# Reading a Charged Strand Face: A Nanobody Against an SgcJ/EcaC Family Protein

The patch of target covered here is mostly exposed β-strand, and its character changes from one step to the next. Lysines and acids alternate along one strand, neighbouring strands offer leucine, glutamine, alanine, methionine and valine, and a nearby loop adds another methionine. A binder therefore has to handle charge and grease side by side.

The target is an SgcJ/EcaC family oxidoreductase from Bacteroidota, and the sequence may be one domain of it. The binder is a nanobody, a single antibody domain that reaches its target mainly through three loops, CDR1, CDR2 and CDR3. Every structure and every outcome below is a computer prediction, and none has been tested at the bench.

Target sequence: MKSKINVSLCSALFYAAGILLTGYLAGCQTGKKASAYPQGVILNDGPGLEMIQAVTDEFLQAWNKRDATACANTYSKDAIFMPQGQQSVQGRENIRKFFANSEWEVKEETEMKIDEKVEEVIYFGDWAVMRGLGQIAEMEPDSSMDVYSFKWVMLSKKNEGGAWESVWDIFNDN

Starting nanobody: EVQLVESGGGLVQAGGSLRLSCVASGITFRFLALAWYRQPPGNERDWVATIFTDLTSYADSVKGRFTVSRDNAKNTLYLQMNSLEPEDTATYYCWDDLNKIWGQGTLVTVSS

Modelled complex:
């Protein structure tokens, strides 16, 4: 009961979560691919899912610290963020404003946490398409924890400095 | 493929303690919001406690007596139950909120 997702709190804060790759993906992939392949077309000599999960933790840590600038810096300059129930947010600066203005206007004492799991990554050169799952919890000091579950798809690109950044990022409720 | 298996239930005297375990398989445990529920004989399931990341919450009836915790390396959710009372008698279930999966339950009987 108290772990139920509270849809009446469908402010932009619950729909702002996404996932990004930042930093360098390293590893030799020839002959060392992950133990299982997803169905469909795989254009993939990149790192395994465990390495991608470790890289995506940067966004999750920034979100959990309510650091809008660090969140936005995991997106490319011209990225498009597509929160549920709202118009797309175009550009890193507008994405920073989105995170700065919407997710952290709840009461100071309200705890909010996100975590995500990458389920699949498909690499094609300097591009990657990822999909995964996520959960967000919100807890008022005097009440139960509300848990919200979602699924997401993200297009990422390696920039000129070798860091991976989100180019398109979309999610929707389960 | 995803399974939750509870253990640790049994008969205990009032004032005693038990520790329940819930072992998860087929899922990425660290990421999940997990909960304990209990079903007293002849009644509906009642929420007991929830854990997500480092956040925990408890039903009023168990606050201060029960502690939920997790060991991500062992894919195990725990419920430490102290100062047990006869009204704590129930079948205890773990719940995976993302996948909407119940475990099979473990019976706790608290005798007076």
């Amino acid at each position: 009961m108290k772990s139920k997702i509270n849809v009446s709190l469908c402010s932009a804060l619950f729909y702002a979560a996404g996932i990004l790759l930042t930093g360098y993906l390293a590893g030799c992939q020839t002959g060392k691919k992950a133990s299982a392949y997803p169905q469909g077309v795989i254009l993939n000599d990149g790192p395994g899912l465990e390495m991608i999960q470790a890289v995506t933790d940067e966004f999750l840590q920034a979100w959990n610290k309510r650091d809008a600038t660090a969140c936005a810096n995991t997106y490319s300059k011209d990225a498009i963020f597509m929160p549920q129930g709202q118009q797309s947010v175009q550009g890193r600066e507008n994405i920073r404003k989105f995170f700065a203005n919407s997710e952290w206007e709840v009461k100071e004492e309200t705890e909010m946490k996100i975590d995500e799991k990458v389920e699949e990554v498909i690499y094609f050169g300097d591009w990657a398409v990822m999909r995964g799952l996520g959960q967000i919890a919100e807890m008022e000091p005097d009440s139960s924890m509300d848990v919200y579950s979602f699924k997401w798809v993200m297009l990422s690109k390696k920039n000129e400095g070798g860091a991976w950044e989100s180019v398109w990022d979309i999610f929707n409720d389960n | 493929e995803v399974q939750l298996v509870e253990s640790g239930g049994g008969l205990v005297q009032a004032g005693g303690s038990l520790r329940l375990s819930c072992v998860a398989s087929g899922i990425t445990f660290r990421f999940l919001a997990l909960a304990w529920y209990r079903q007293p004989p002849g009644n509906e399931r009642d929420w007991v406690a929830t854990i997500f990341t480092d956040l925990t919450s408890y039903a009023d009836s168990v606050k201060g007596r029960f502690t939920v915790s997790r060991d991500n390396a062992k894919n195990t959710l725990y419920l430490q139950m102290n100062s047990l009372e006869p009204e704590d008698t129930a079948t205890y279930y773990c719940w995976d909120d993302l996948n909407k999966i119940w475990g099979q339950g473990t019976l706790v009987t608290v005798s007076s």

Residues are numbered sequentially along each chain. At the start, the nanobody's CDR1 lies along target residues Asp115 to Lys117 and Leu133 to Gln135. Its CDR2 covers Lys113, Ala137, Met139 and Met145, and its short CDR3 touches Gln135. This starting design is the first reference.

## Round 1: F31S + F52V

Two binder phenylalanines are replaced. Phe31, in CDR1, packs against target residues Asp115, Glu116, Lys117, Leu133, Gly134 and Gln135. Phe52, in CDR2, covers Lys113, Ile114, Asp115, Gln135 and Ala137.

The double variant is less likely to bind, by the model, so the reference stays. Ser31 has no steady contact with the target, Val52 keeps only Ala137, and the whole binder shifts in its predicted pose. Both new side chains are much smaller, which probably leaves this face poorly covered, though the pair can't show which loss matters more.

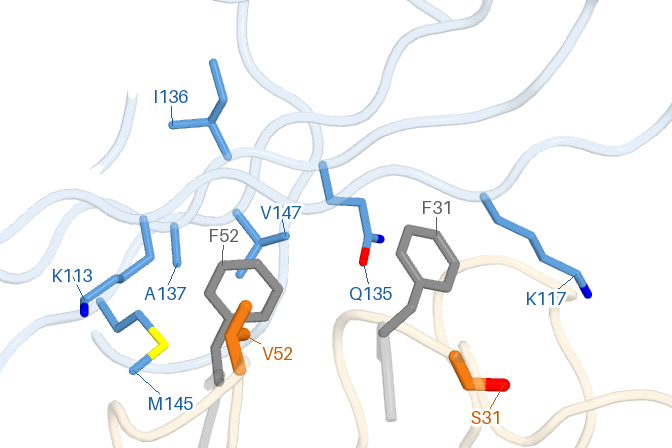
F31S + F52V, with the old side chains in gray, the new ones in orange and target residues including Lys113, Lys117, Gln135 and Ala137 in blue. The close-ups each come from a single predicted structure, whose polar contacts are dashed; a bond that most other predictions lack is treated as absent in the text.

## Round 2: L32R + L55P

Leu32 in the binder's CDR1 makes only slight contact with target Gln135. Leu55 in CDR2 does more, packing on Glu111, Lys113, Met139 and Met145.

This pair is expected to reduce affinity sharply, and the reference is unchanged. The model doesn't settle on a reliable placement for the variant, so there are no new contacts to interpret. Arginine brings charge and proline brings a rigid backbone, and either could be at fault.

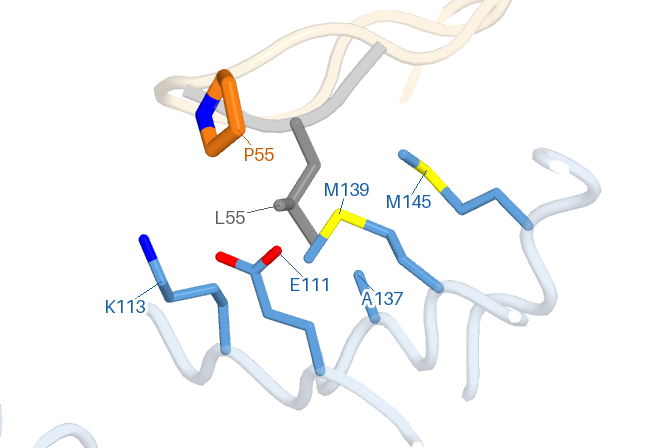
L55P in CDR2, shown with target residues Glu111, Lys113, Ala137, Met139 and Met145.

## Round 3: D97V + L98I

Both substitutions fall in CDR3. Asp97 brushes target residues Gln135, Val147 and Ser149, while Leu98 packs on Gln135.

By the model, the variant is less likely to bind than the reference, which remains in place. That happens even though Val97 and Ile98 both now pack on the target's Val147. Elsewhere, the hydrogen bond from the backbone of binder Ala33 to Gln135 disappears, and binder Asp60 comes near target Asp142, a pairing of like charges. Those two changes may outweigh the added greasy contact.

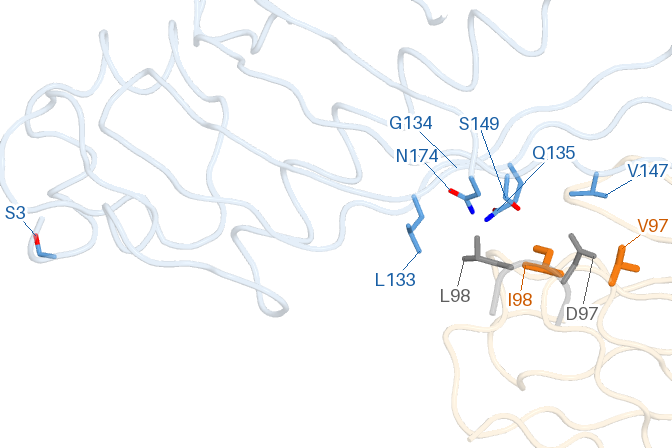
D97V + L98I in CDR3, near target residues Leu133, Gln135, Val147 and Ser149.

## Round 4: S57A + D97E

Ser57, in CDR2, packs on the target's Met145. Asp97 is the CDR3 acid from the previous round, here exchanged for a longer acid.

The pair is more likely to bind, by the model, and both substitutions are carried into the new reference. Ala57 touches Ser144 as well as Met145, and Glu97 packs on Val147. Alanine is less polar than serine, which may suit the methionine, while glutamate keeps the negative charge and adds reach. The round doesn't separate their contributions.

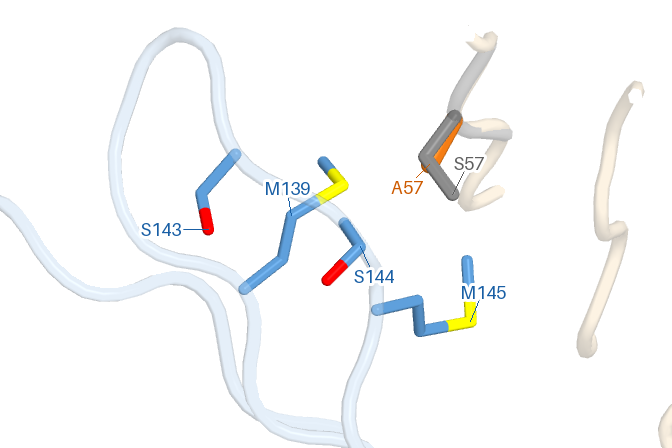
S57A in CDR2, beside target residues Met139, Ser143, Ser144 and Met145.

## Round 5: F52Q + E97L

Phe52 still covers Lys113, Ile114, Asp115, Gln135 and Ala137 on the target, and Glu97 packs on Val147. One substitution swaps an aromatic ring for a polar chain, and the other swaps an acid for a greasy one.

Predicted binding drops heavily, and the reference holds. No dependable pose emerges, so the contacts can't explain the result. Losing the ring at 52 and losing the charge at 97 are both plausible causes.

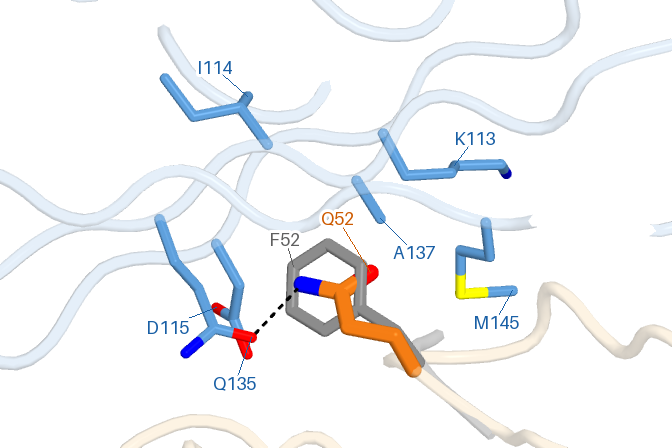
F52Q in CDR2, facing target residues Lys113, Ile114, Asp115, Gln135, Ala137 and Met145.

## Round 6: T50A + L55P

Thr50, in CDR2, packs on target Met145. Leu55 reaches Glu111, Lys113 and Met145.

This variant is much less likely to bind, by the model, and is not kept. Ala50 still packs on Met145. Pro55 touches Lys113 and Met139 but gives up Glu111 and Met145. Phe52 gains Met145, and binder Lys63 forms a hydrogen bond to Ser143, while Ala57 loses Ser144. These modest exchanges don't account for so large a fall; proline's rigidity is one possible contributor.

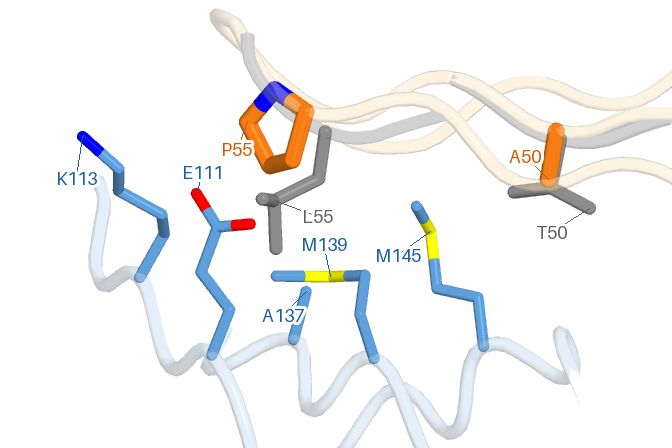
T50A + L55P in CDR2, with target residues Glu111, Lys113, Ala137, Met139 and Met145.

## Round 7: D54N

Asp54 in CDR2 forms a salt bridge with the target's Lys113. Asparagine is nearly the same size but carries no charge.

The model rates the two designs about equally, so the reference keeps its aspartate. Asn54 only grazes Lys113, and the salt bridge is gone. The likely reading is that this charge pair adds little to the predicted binding, perhaps because it sits where water can reach it.

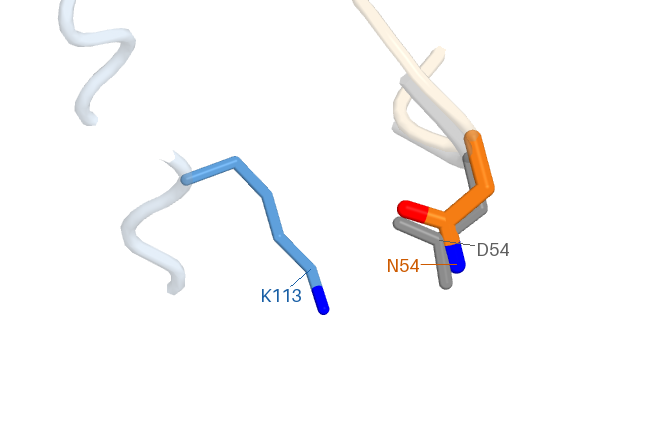
D54N in CDR2, opposite target Lys113.

## Round 8: F52L

Phe52 is replaced on its own this time, by a smaller, non-aromatic side chain. Its contacts on the target are Lys113, Ile114, Asp115, Gln135 and Ala137.

Leucine is expected to reduce affinity, and the substitution is dropped. Leu52 packs on Gln135, Ile136 and Ala137, but no longer on Lys113, Ile114 or Asp115. Binder Thr53 picks up Asp115, and Leu55 adds Met112 and Ala137. Even so, a flat ring probably covers this mixed surface better than a branched chain does.

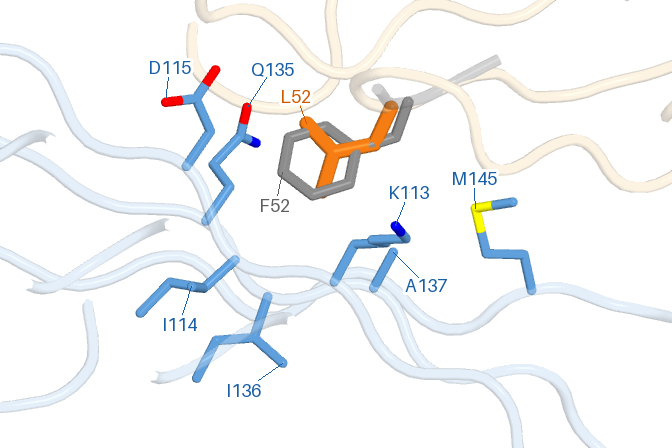
F52L in CDR2, over target residues Lys113, Ile114, Asp115, Gln135, Ile136 and Ala137.

## Round 9: F52W

The same position now receives a larger aromatic. The phenylalanine it replaces spans Lys113 to Asp115 on one target strand and reaches Gln135 and Ala137 on another.

By the model this variant is much less likely to bind, and Phe52 stays. The result is striking because Trp52 keeps every one of those contacts, adds Met145 and gains a hydrogen bond to Gln135. Meanwhile, Ala33's backbone hydrogen bond to Gln135 is lost, as is Thr28's packing on Lys117. Tryptophan's extra bulk may disturb the neighbouring CDR1.

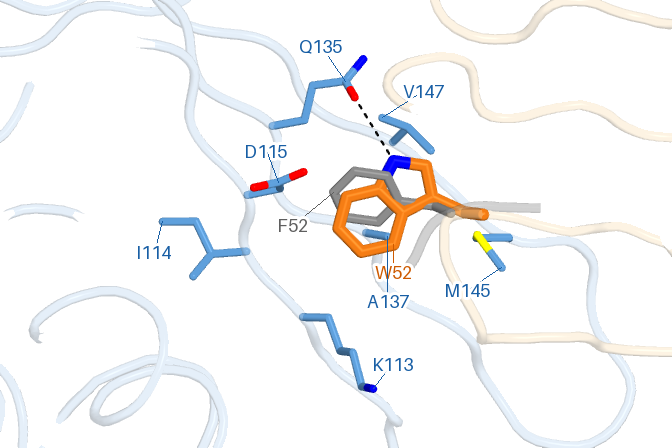
F52W in CDR2, with target residues Lys113, Asp115, Gln135, Ala137, Met145 and Val147.

## Round 10: F31L

Phe31 in CDR1 packs on target residues Asp115, Glu116 and Lys117. Leucine is greasy too, but smaller and without a ring.

The model favors the change, and F31L joins the reference. Leu31 itself does little, lightly touching Asp115. The gains are next door: binder Phe29 now packs on Leu49 and Gln53, in a helix of the target, and Arg30 also packs on Gln53. A smaller residue at 31 may let its neighbours settle better.

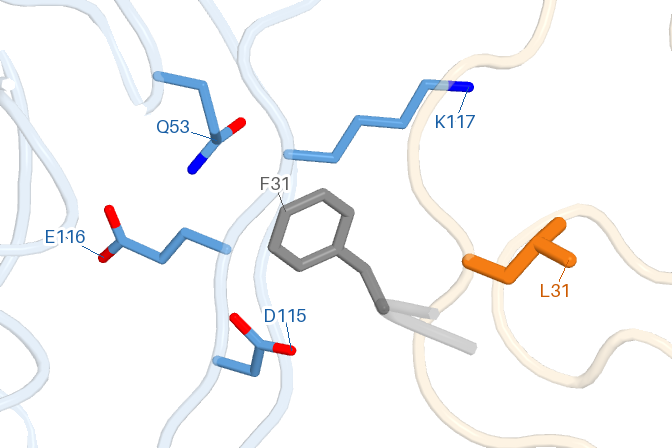
F31L in CDR1, near target residues Gln53, Asp115, Glu116 and Lys117.

## Round 11: I27Y + D54R

Ile27, at the start of CDR1, has no steady contact with the target. Asp54 holds its salt bridge with Lys113, and arginine reverses that charge.

The pair is less likely to bind, by the model, and the reference is retained. Tyr27 still finds no steady contact. Arg54 forms a salt bridge with target Glu109 but sits close to Lys113, positive near positive. Leu55 also loses Glu111 and Met145, and Phe29 loses Gln53. Repulsion at Lys113 is a reasonable suspect, although the two substitutions were made together.

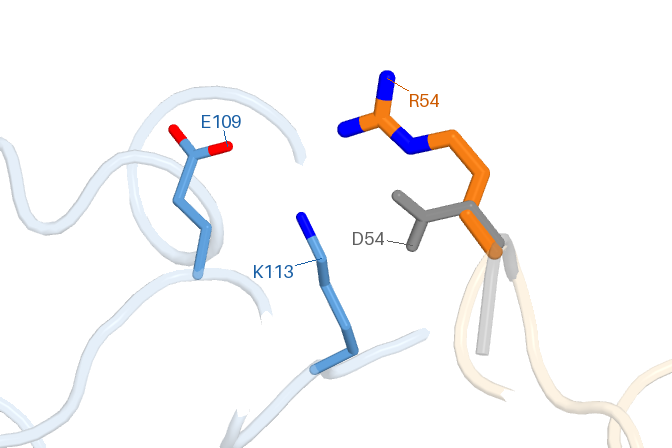
D54R in CDR2, between target residues Glu109 and Lys113.

## Round 12: L98I + N99Y

Leu98, in CDR3, packs on target residues Leu133 and Gln135. Its neighbour Asn99 makes no steady contact, and tyrosine gives that position a large ring with a polar end.

This variant is expected to enhance affinity, and both substitutions enter the reference. Ile98 keeps its contacts and adds Ser149. Tyr99 packs on Leu133 and hydrogen-bonds to Lys117 and Glu119. Tyrosine can offer grease and polarity at once, which seems to suit this spot, but the credit formally belongs to the pair.

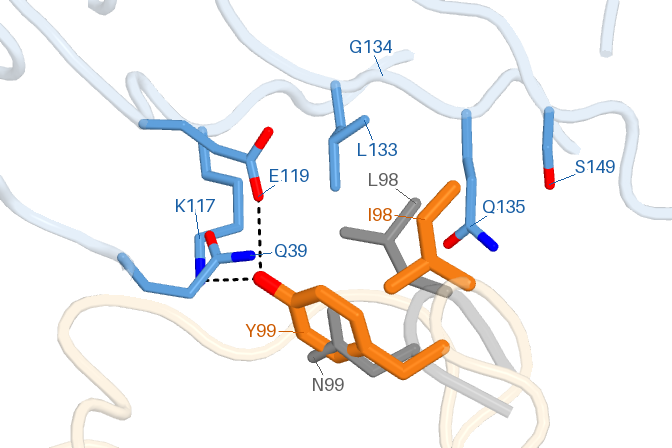
L98I + N99Y in CDR3, with target residues Lys117, Glu119, Leu133, Gln135 and Ser149.

## Round 13: R30I + L32I

Arg30, in CDR1, is busy. It forms salt bridges with target Asp57 and Asp115, hydrogen-bonds to the backbone of Glu116, and packs on Gln53 and Lys117. Leu32 packs on Asp115, Glu116, Gly134 and Gln135.

Replacing both makes binding less likely, by the model, so neither is kept. Ile32 holds most of the old contacts and adds Lys117, whereas Ile30 only skims Lys117. Phe29 also leaves the helix residues Leu49, Glu50 and Gln53. The loss of arginine's positive charge beside two acids is the likelier cause, though the pair doesn't prove it.

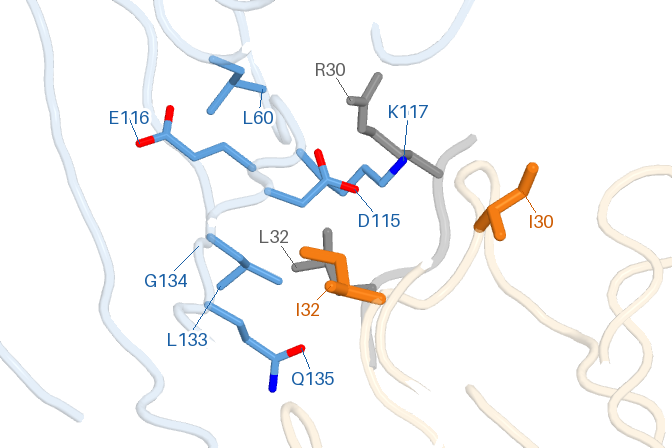
R30I + L32I in CDR1, near target residues Asp115, Glu116, Lys117, Leu133 and Gln135.

## Round 14: F52L + D54L

Phe52 now packs on Met145 as well as on Lys113, Ile114, Asp115, Gln135 and Ala137. Asp54 keeps its salt bridge with Lys113. Both become leucine.

Predicted binding falls a long way, and the reference stands. The variant has no trustworthy pose, so its contacts are unknown. The missing ring at 52 fits the decline seen with leucine there alone, and a greasy chain facing a lysine may add to it.

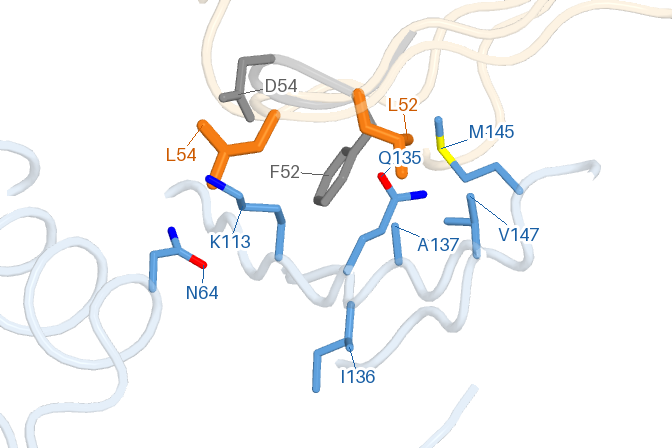
F52L + D54L laid onto the earlier design's pose, with target residues Lys113, Gln135, Ala137 and Met145.

## Round 15: I27Y

Ile27 is tested alone against tyrosine. It still has no steady partner on the target.

Little changes in the prediction, and isoleucine remains. Tyr27 just reaches Lys117, while Phe29 loses Leu49 and Leu32 loses Gly134. The position appears to sit at the margin of the interface, where a bigger side chain finds little to hold.

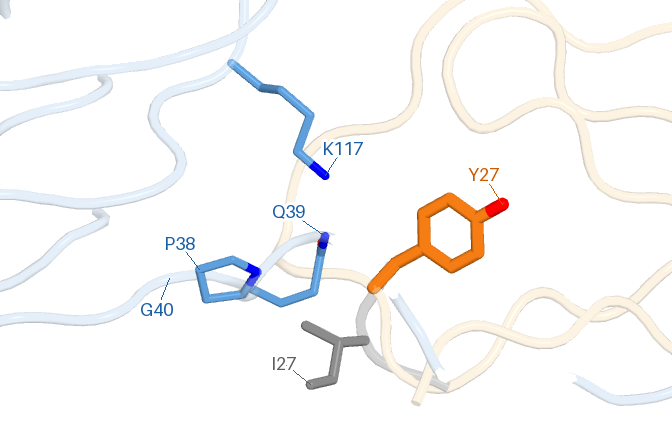
I27Y in CDR1, near target residues Pro38, Gln39, Gly40 and Lys117.

## Round 16: F29Y + L55A

Phe29, in CDR1, packs on the target's helix at Leu49, Glu50 and Gln53. Leu55, in CDR2, packs on Glu111, Lys113 and Met139.

Together these substitutions are expected to weaken binding, and the reference is kept. Tyr29 loses the helix and makes only slight contact with Lys117. Ala55 retains Met139 alone. The shorter side chain at 55 and the more polar ring at 29 both cost contact, and their shares can't be told apart.

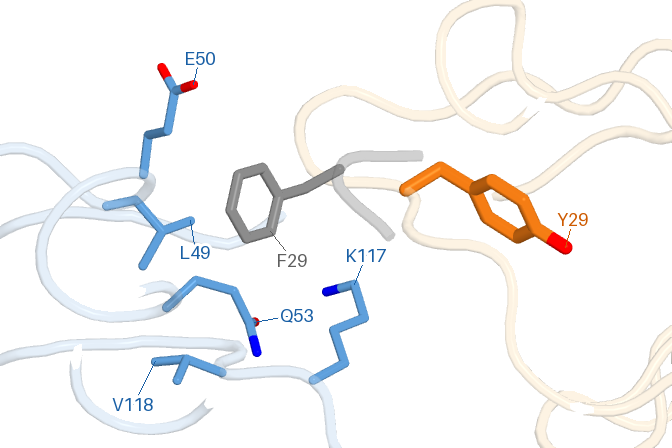
F29Y in CDR1, beside target residues Leu49, Glu50, Gln53, Lys117 and Val118.

## Round 17: I27L

Ile27 is exchanged for leucine, a greasy side chain of the same size. As before, the isoleucine has no steady contact to lose.

The model sees no real difference, and the reference is unchanged. Leu27 makes no steady contact either, and the only loss is Leu32's packing on Gly134. So conservative a swap at a position outside the main contacts would be expected to matter little.

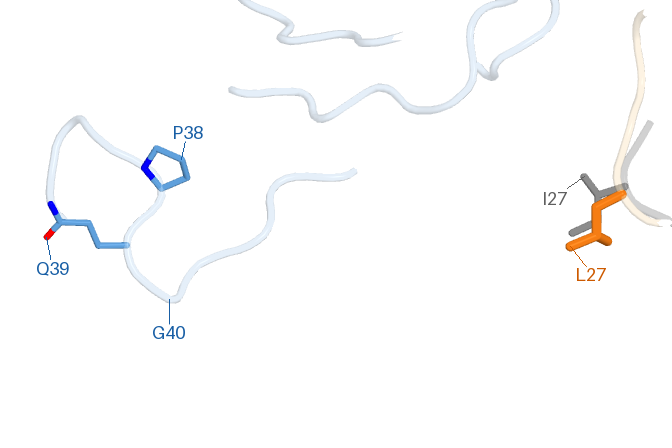
I27L in CDR1, near target residues Pro38, Gln39 and Gly40.

## The final design

The last reference is the best design of the series. It carries F31L, S57A, D97E, L98I and N99Y, and the model rates it far more likely to bind than the starting nanobody.

Final nanobody: EVQLVESGGGLVQAGGSLRLSCVASGITFRLLALAWYRQPPGNERDWVATIFTDLTAYADSVKGRFTVSRDNAKNTLYLQMNSLEPEDTATYYCWDEIYKIWGQGTLVTVSS

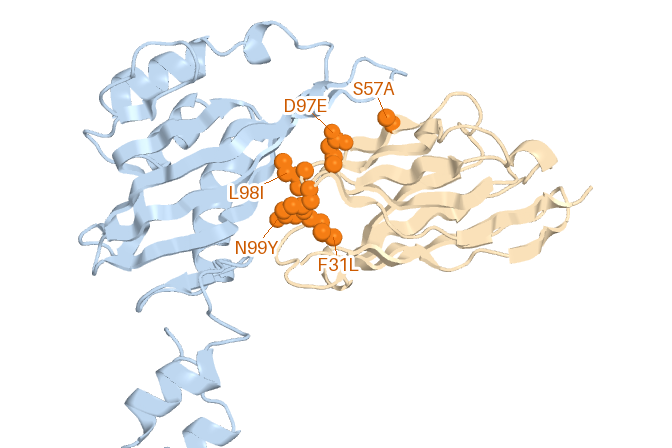
The whole final complex, with the target in pale blue, the binder in pale orange and the side chains that differ from the start as orange spheres.

## What this target wants from a binder

The predictions favor a phenylalanine at binder position 52, set across Lys113 to Asp115, Gln135 and Ala137. Leucine alone is worse and tryptophan alone much worse, so both the ring and its size seem to matter. Valine and glutamine also fared badly, though alongside other changes.

In CDR1, they favor arginine at 30, close to Asp57 and Asp115, and phenylalanine at 29 against the helix. Both lessons rest on paired substitutions. Position 31 does better with leucine than with phenylalanine, while position 27 tolerates isoleucine, leucine or tyrosine.

In CDR2, leucine at 55 looks worth keeping beside Lys113 and Met139; proline and alanine there appeared only in losing pairs. A small alanine at 57 is compatible with Ser144 and Met145. Opposite Lys113, position 54 accepts aspartate or asparagine, but arginine and leucine are doubtful choices.

In CDR3, an acid at 97 is the safer choice, since valine and leucine both came with losses. Tyrosine at 99 looks promising for reaching Lys117, Glu119 and Leu133. Isoleucine at 98 is unresolved, having been part of one losing pair and one winning pair.

Overall, the predictions favor a well-fitted aromatic at the centre, positive charge near the acids, and no positive charge near Lys113. They also caution that more contacts don't always mean a better design, as tryptophan at 52 shows.